Substitutions in a minibinder against a Bacteroidota carboxypeptidase regulatory-like domain-containing protein

The starting design was a helical minibinder of 70 residues, modelled against the strands and loops of a carboxypeptidase regulatory-like domain-containing protein from Bacteroidota. All structures and effects on binding described here came from computation, not experiment.

Target sequence, possibly one domain of the protein: MRKLILLITLISLLGTVQAQKQGIQGQVFWVSGDQMPILIPEKAITPQQGIVREVYIYNAATLKDATQQDGFFSEIQTTLVAKVLSSADGSFKVKLPEGKYSVFVKEDKGLFANLYDGNGCINCITVKPRKYSWITLAVDYQAAY

Starting design: DESEIFEIFGKLPQEKGGREFLQNLQIFAQRKGGYKEALKDPKFINFLKYYAKKYGGPYEELLKVAEKNQ

Folding the sequences together gives this model.
């Protein structure tokens, strides 16, 4: 009985270690036309359906680490660490080590990104141990705000 | 600082109104020059307060972060 209990406990511990889950998750969605976000909850817009896109994840990149033209990036000098295809609802999830990353959406014109932090880091997100960080990716280069 | 915001965002997709909230926040943040600027804006704070009062949980956590940065 004691040996069986110890074995079950050991198996559970091994399962916990193997189930370490950390990385980036999020949703890619399309924004077009003159849609403005309406910050009035009683009149909230129905959430946009996501889209299928390739998501490219680099080690954190600033504007000094890449060539930009009209919100499209190329020649990113930091390391590409992951590519993932979003699902039909735009969702994606990728396991990554803790660290800071820049997240891009692959478009015909290049890698698209539209947000920066206070240090100029492009679509930046931090992965902490044993947690998934969420990033919402609006593909909005054809939108009129 | 923003890592805390993204961690809280990870809890929102399972909440009522979470996808709608996150999509509106992203678009608003782009126009304001980032999430830190969006979370200081009075219109967004009112929007967040409504979700925090109605649903609690991660919306209240985010409101506390936003109010700390006032």
């Amino acid at each position: 009985m004691r040996k069986l209990i110890l074995l079950i406990t050991l198996i559970s511990l091994l399962g916990t270690v193997q189930a370490q889950k950390q990385g980036i998750q999020g949703q890619v969605f399309w924004v077009s036309g003159d849609q403005m976000p309406i910050l009035i909850p009683e009149k909230a817009i129905t959430p946009q359906q996501g889209i299928v896109r390739e998501v490219y994840i680099y080690n954190a990149a600033t504007l000094k680490d890449a060539t930009q033209q009209d919100g499209f990036f190329s020649e990113i000098q930091t390391t590409l660490v992951a590519k993932v295809l979003s699902s039909a609802d735009g969702s994606f999830k990728v396991k990554l080590p803790e660290g800071k990353y820049s997240v891009f959406v692959k478009e015909d014109k290049g890698l698209f990104a539209n947000l920066y932090d206070g240090n100029g880091c492009i679509n930046c997100i931090t992965v902490k141990p044993r947690k998934y960080s969420w990033i919402t990716l609006a593909v909005d280069y054809q939108a009129a705000y | 600082d923003e890592s805390e915001i993204f961690e809280i965002f990870g809890k929102l997709p399972q909440e009522k109104g979470g996808r709608e909230f996150l999509q509106n926040l992203q678009i608003f943040a782009q126009r304001k020059g980032g999430y830190k600027e969006a979370l200081k804006d009075p219109k967004f704070i009112n929007f967040l307060k409504y979700y925090a009062k109605k649903y609690g949980g991660p919306y209240e956590e985010l409101l506390k972060v936003a109010e700390k940065n006032q």

Binder helix 2 lay at the centre of the interface. Its Q23 hydrogen-bonded to target Q27 and the backbone of target Q48, Q26 hydrogen-bonded to target N114, and I27 sat among target F29, V31, P37 and Y145. Helix 1 ran past target I125 and W134, while helix 4 rested on the target loop carrying L39 and P41.

Each round was compared with the template, the best design up to that point, which was initially the starting design. Residues belong to the binder unless identified as the target's.

Round 1. E20D+Q23S+I27V was predicted to diminish binding sharply. In the template, E20 lay against target A44 and P47, Q23 supplied hydrogen bonds and I27 occupied a hydrophobic patch. The variant could not be placed reliably. Each substitution kept the general chemistry but shortened the side chain, suggesting that reach mattered somewhere along this face.

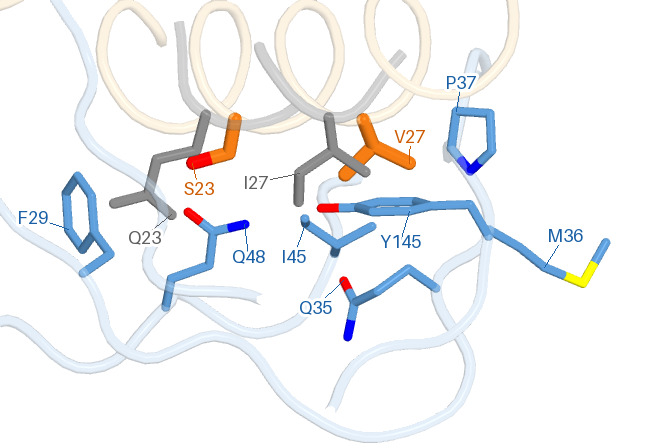
I27V and Q23S near target F29, P37 and Q48, with old side chains in gray, new ones in orange and target residues in blue. Each close-up shows one of several predicted models, with close polar atoms joined by dashes; some don't hold up in repeat predictions, and the text doesn't count them.

Round 2. E20I+Q23I+Q30Y was predicted to diminish binding greatly, and no dependable pose emerged. An isoleucine side chain could not reproduce the hydrogen bonds from Q23 to target Q27 and Q48, and tyrosine put a large ring where Q30 had met target N114. Either change, or the loss of E20, may have contributed.

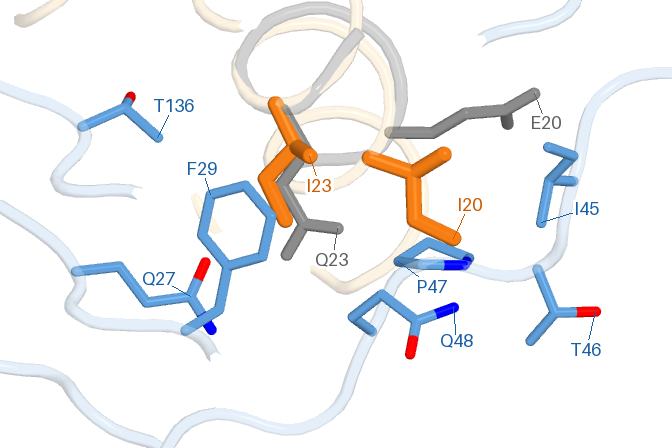
Q23I and E20I overlaid on the template's pose, near target Q27, P47 and Q48.

Round 3. G10L+Q26L+I27L was predicted to diminish binding by a wide margin. G10 had only grazed target Q25, Y132 and W134, whereas Q26 had lain against target L115, T136 and A138. The leucines added bulk at position 10, removed an amide at 26 and moved the branch point at 27. With the variant's placement uncertain, their effects could not be told apart.

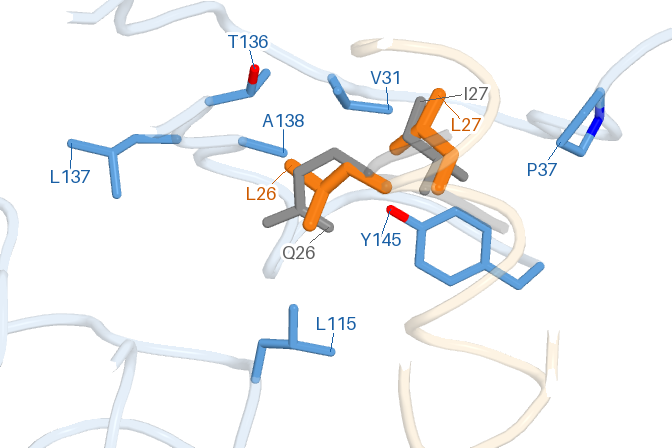
I27L and Q26L beside target V31, P37, L115 and T136.

Round 4. E2R+G10L+E20W was predicted to diminish binding severely. E2 had been close to the like-charged target D117, so arginine could in principle have relieved a repulsion. No such benefit was evident alongside the larger side chains at positions 10 and 20, and the modelled complex was too uncertain to explain the result.

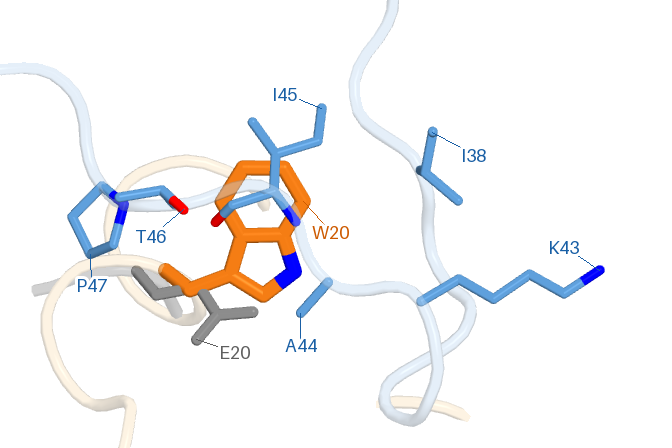
E20W superimposed on the template's pose, beside target A44, I45 and P47.

Round 5. E7K+G10E+I27T was predicted to diminish binding strongly, leaving the binder without a well-defined position. E7 had formed salt bridges with target K128 and K131, which lysine would be expected to repel. Threonine also brought a hydroxyl to the largely nonpolar site of I27. Both were plausible costs, though neither was tested alone.

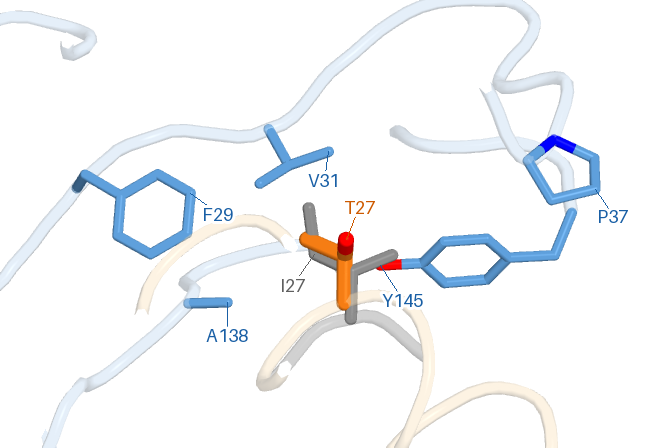
I27T among target F29, V31, P37 and Y145.

Round 6. The pair A29I+F47L was predicted to diminish binding greatly. The methyl group of A29 had rested on target L115, and the ring of F47 on target L39 and P41. Crowding at the first site or thinner packing at the second could have been responsible, but there was no trustworthy structure in which to check.

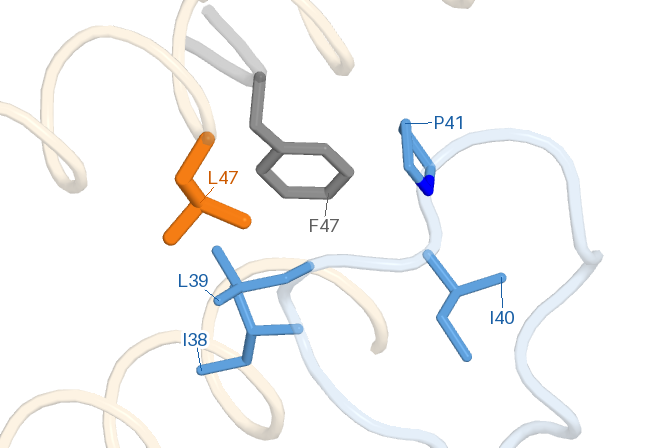
F47L next to target I38, L39, I40 and P41.

Round 7. L22H+Q23E+I27W was predicted to diminish binding steeply, and the binding mode was unresolved. Histidine was more polar than the leucine that had touched target W134, and tryptophan was much larger than I27. Glutamate kept the shape of Q23 but added a charge and could no longer donate a hydrogen bond, a possible mismatch beside target Q27 and Q48.

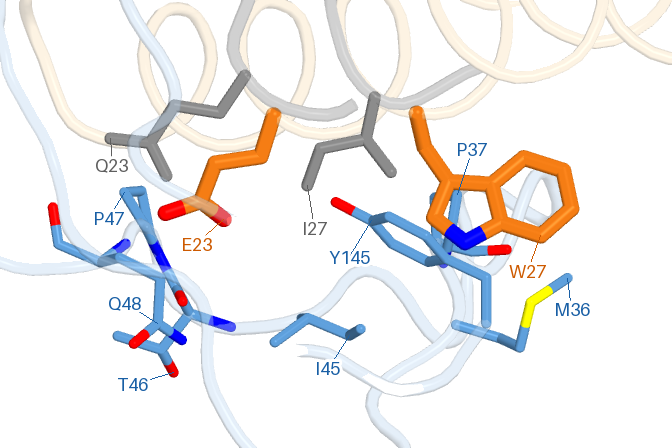
Q23E and I27W placed on the template's pose, near target P37, Q48 and Y145.

Round 8. Together, L22S+A29S were predicted to diminish binding sharply. S22 gave up the leucine's contact with target W134 and only brushed target T136, while S29 made no lasting contact in place of that with target L115. R19 moved against target W134, but S3 and F6 lost their packing along target C124, I125 and T126. Small polar side chains appeared to be poor replacements for one or both nonpolar residues.

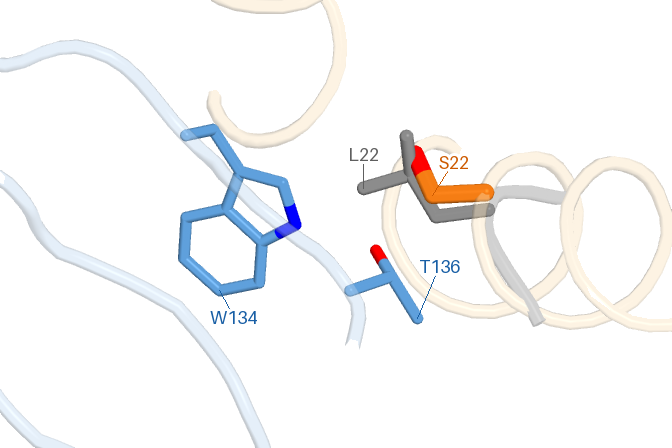
L22S beside target W134 and T136.

Round 9. L22Y+K43R+Y50W was predicted to diminish binding by a large amount. L22 had contacted target W134, Y50 had leaned on target P41, and K43 had scarcely reached target L39. All three side chains grew, so poor steric fit was possible, but the variant gave no reliable contacts to confirm it.

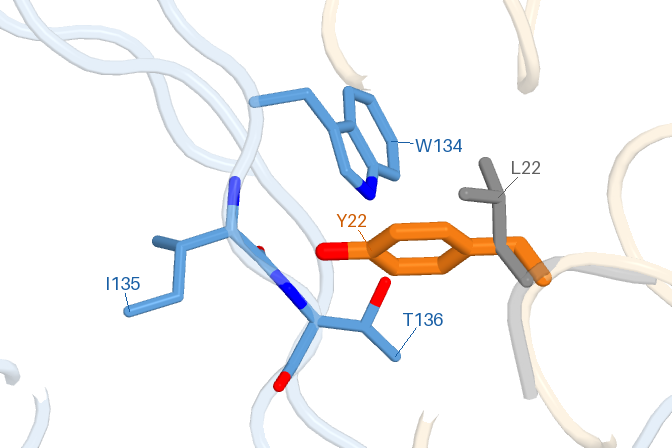
L22Y overlaid on the template's pose, with target W134, I135 and T136.

Round 10. I27E+Q30Y was predicted to diminish binding severely, with no convincing arrangement of the two chains. Glutamate placed a charge at a position that had been surrounded by target F29, V31, P37 and Y145. Stripping water from a carboxylate without a compensating partner is costly, which offered one explanation. The tyrosine replacing Q30 beside target N114 may also have fitted poorly.

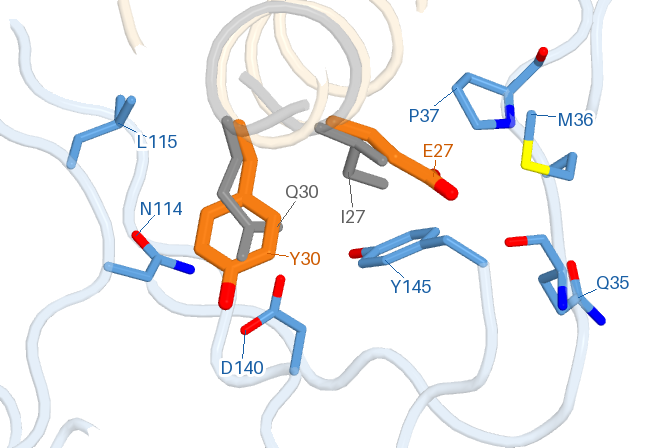
I27E and Q30Y superimposed on the template's pose, near target P37, N114, D140 and Y145.

Round 11. Q23T+I27Y+Q30N was predicted to diminish binding strongly. The polar residues facing target Q27 and N114 became shorter, while the hydrophobic residue between them became a bulky aromatic. This could have held helix 2 away from its partners, although the pose was too doubtful to show it.

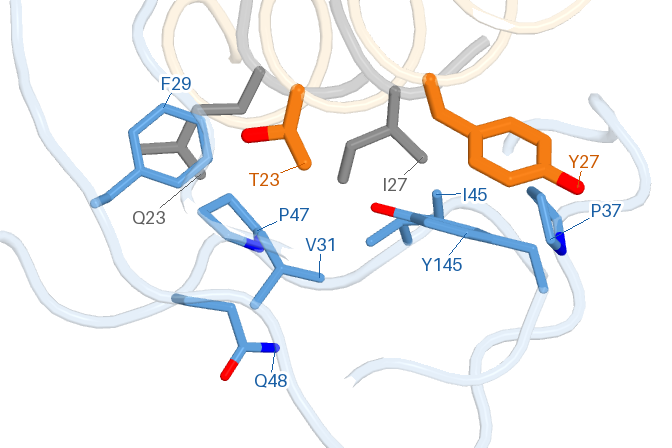
I27Y and Q23T near target F29, V31, P37 and Q48.

Round 12. E2R+Q23T+Q26N was predicted to diminish binding greatly, and the variant had no clear seat on the target. Besides reversing the charge near target D117, it shortened the glutamines that had bonded to target Q27, Q48 and N114. Threonine and asparagine can both form hydrogen bonds, so polarity without the same length may have been insufficient.

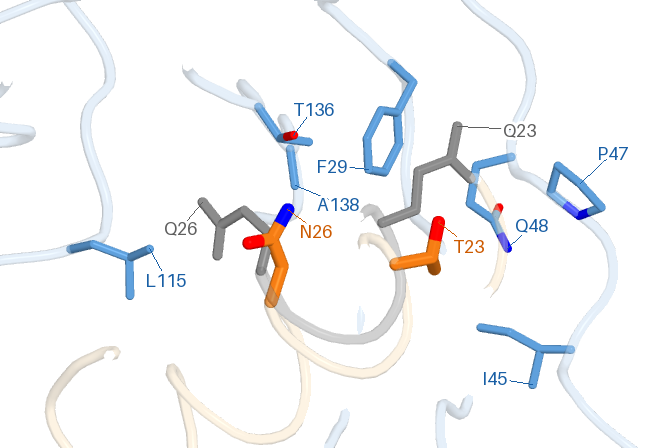
Q23T and Q26N with target F29, Q48, L115 and T136.

Round 13. F6L+L22H+K43L was predicted to diminish binding steeply. F6 had lain on target C124 and I125, L22 on target W134, and K43 at the fringe of the interface. The new contacts could not be established. The result was consistent with a preference for leucine at position 22, but did not isolate it.

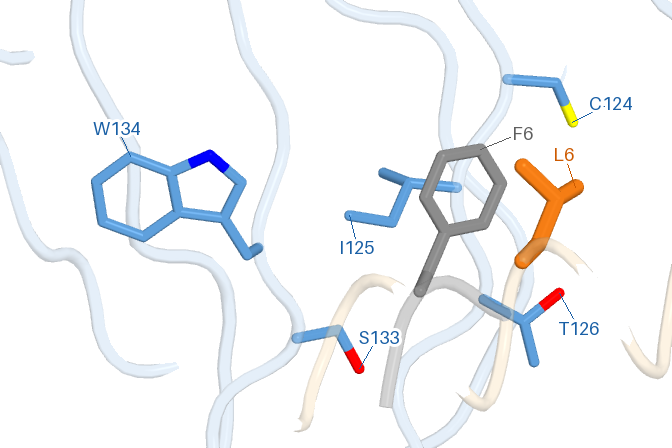
F6L near target C124, I125 and W134.

Round 14. S3D+F44I was predicted to boost binding greatly, and the variant became the template. Direct contacts did not explain this well: S3 had packed against target T126 and F44 against target L39, whereas D3 only grazed target T126 and K128, and I44 hardly met target L39. Elsewhere, R19, E20 and F21 gained packing on target W134, I45 and L39, respectively, while F6, F9 and E20 lost it on target C124, W134 and A44. Attraction between aspartate and target K128, or a reseating of the helices, may have helped.

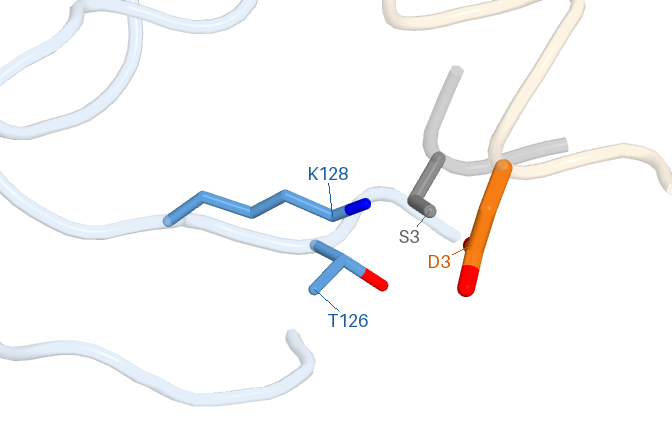
S3D beside target T126 and K128.

Round 15. Relative to the new template, Q23L+Q30I+Y50I was predicted to diminish binding, and it was not kept. L23 still touched target F29 and Q48, and I30 still touched target N114 and L115, but the glutamines' hydrogen bonds to target Q27, Q48, N114 and D140 were gone. I50 kept contact with target P41 but not target E42. Q26 exchanged its bond to target N114 for bonds to the backbone of target T136 and A138. Nonpolar packing apparently did not make up for the lost amides.

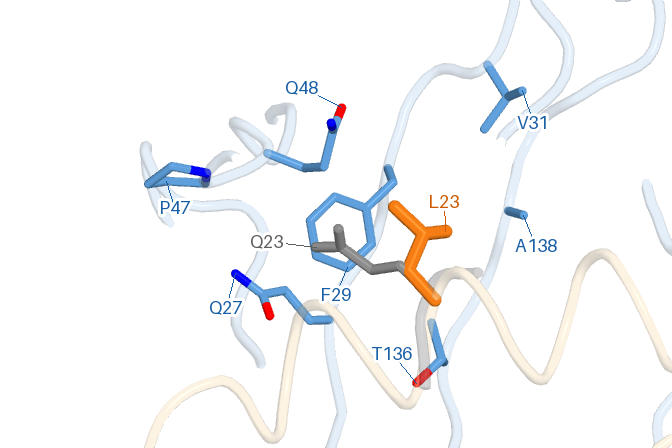
Q23L among target Q27, F29, Q48 and T136.

Round 16. E20Q+F28V+F47L was predicted to diminish binding, so the template stood. Q20 spread along target A44 to P47 and hydrogen-bonded to the backbone of target Q48, and R19 gained a salt bridge with target D89. However, V28 lost the ring's packing on target M36 and P37, and L47 met target P41 and A44 where F47 had covered target L39, I40, P41 and I45. Q30 also lost its bond to target N114. Reduced aromatic cover of the hydrophobic loop may have outweighed the polar gains.

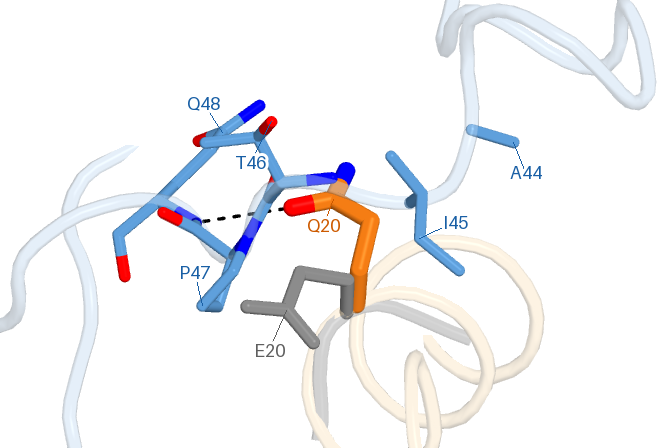
E20Q alongside target A44, I45, T46, P47 and Q48.

Round 17. G10N+R19I+I44F was predicted to boost binding and was carried forward with D3. Where glycine had barely reached target W134, N10 hydrogen-bonded to its backbone and packed against target S133. I19 retained the arginine's contact with target W134 using a wholly nonpolar side chain, and the restored F44 settled on target L39 again. F28 also gained contact with target L39, although F21 lost it and Q26 lost its bond to target N114. The backbone bond and hydrophobic packing were both plausible contributors.

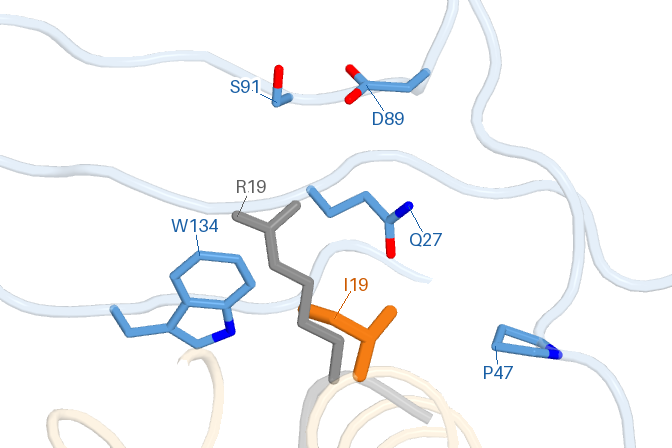
R19I near target Q27, D89 and W134.

Round 18. F6Q+N24A+F28Y was predicted to boost binding further, giving a new template. F6 had by then only brushed target C124, whereas Q6 lay on target I125 and hydrogen-bonded to the backbone of target W134. A24 touched target P37, where N24 had touched target L39. Y28 kept the ring contacts with target P37 and L39 and added target M36. F21 and F47 gained packing on target I45 and I40, respectively, while E7 lost its salt bridge with target K128. The gain may have reflected backbone bonding, a closer fit to the loop, or both.

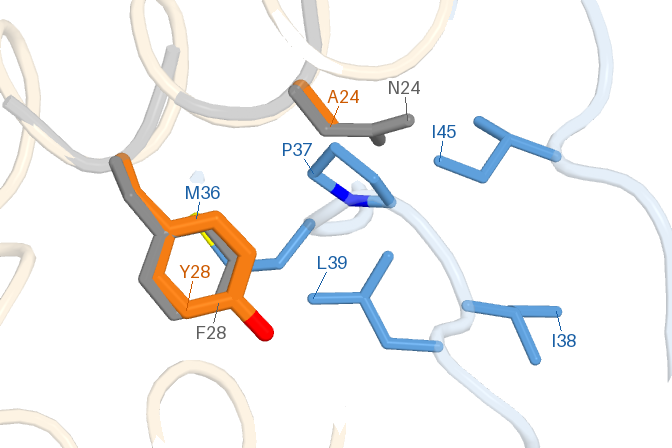
F28Y and N24A beside target M36, P37 and L39.

Round 19. E2R+Q6R+Q23R was predicted to diminish binding sharply and was not retained. Long, positively charged side chains replaced the glutamate near target D117 and the glutamines bonded to the backbone of target W134 and Q48. No secure pose was obtained, so disruption of those bonds and repulsion from target K128 and K131 remained conjectures.

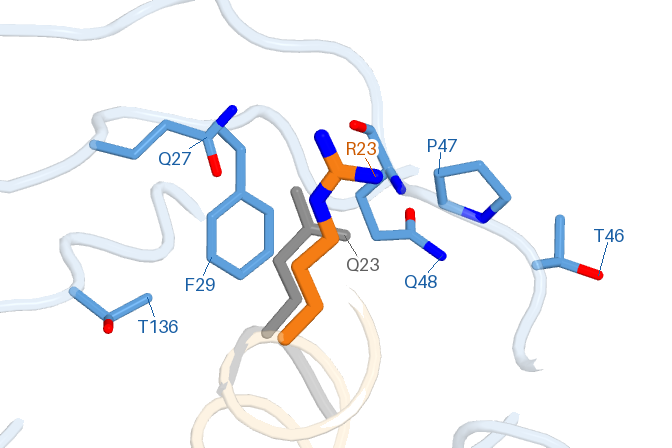
Q23R overlaid on the template's pose, near target Q27, F29 and Q48.

The best design overall was the round 18 variant, which was predicted to bind far more strongly than the start and had a confidently modelled interface. Its net change was S3D+F6Q+G10N+R19I+N24A+F28Y, position 44 having returned to phenylalanine.

Final design: DEDEIQEIFNKLPQEKGGIEFLQALQIYAQRKGGYKEALKDPKFINFLKYYAKKYGGPYEELLKVAEKNQ

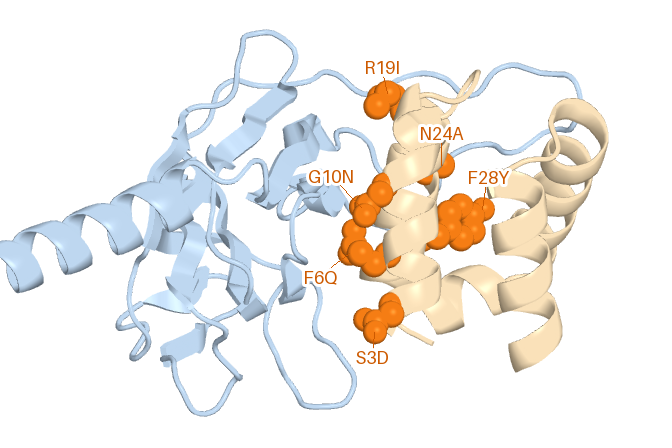
The whole final complex, with the target in pale blue, the binder in pale orange and side chains that differ from the start as orange spheres.

Because substitutions were always made in groups, the preferences at single positions were inferences. On helix 2, the predictions favored isoleucine at 27, set among target F29, V31, P37 and Y145 and flanked by long, neutral amides. In the final model, Q23 bonded to target Q27 and the backbone of target Q48, Q26 to the backbone of target T136, and Q30 to target D140 and the backbone of target A138.

Around target W134, the favored design combined nonpolar packing from P13, I19 and L22 with amides at 6 and 10 that bonded to the strand's backbone. Acidic residues at 3 and 7 paired with target K128 and K131. The hydrophobic target loop from M36 to I45 was best matched by aromatic residues at 28, 44, 47 and 50, while alanines at 24 and 29 fitted against target P37 and L115.

The predictions disfavored every combination that replaced L22, Q23, Q26, I27 or Q30. They also argued against shrinking the rings at 28 and 47, placing polar or bulky groups at 27, and putting positive charge opposite the target's lysines.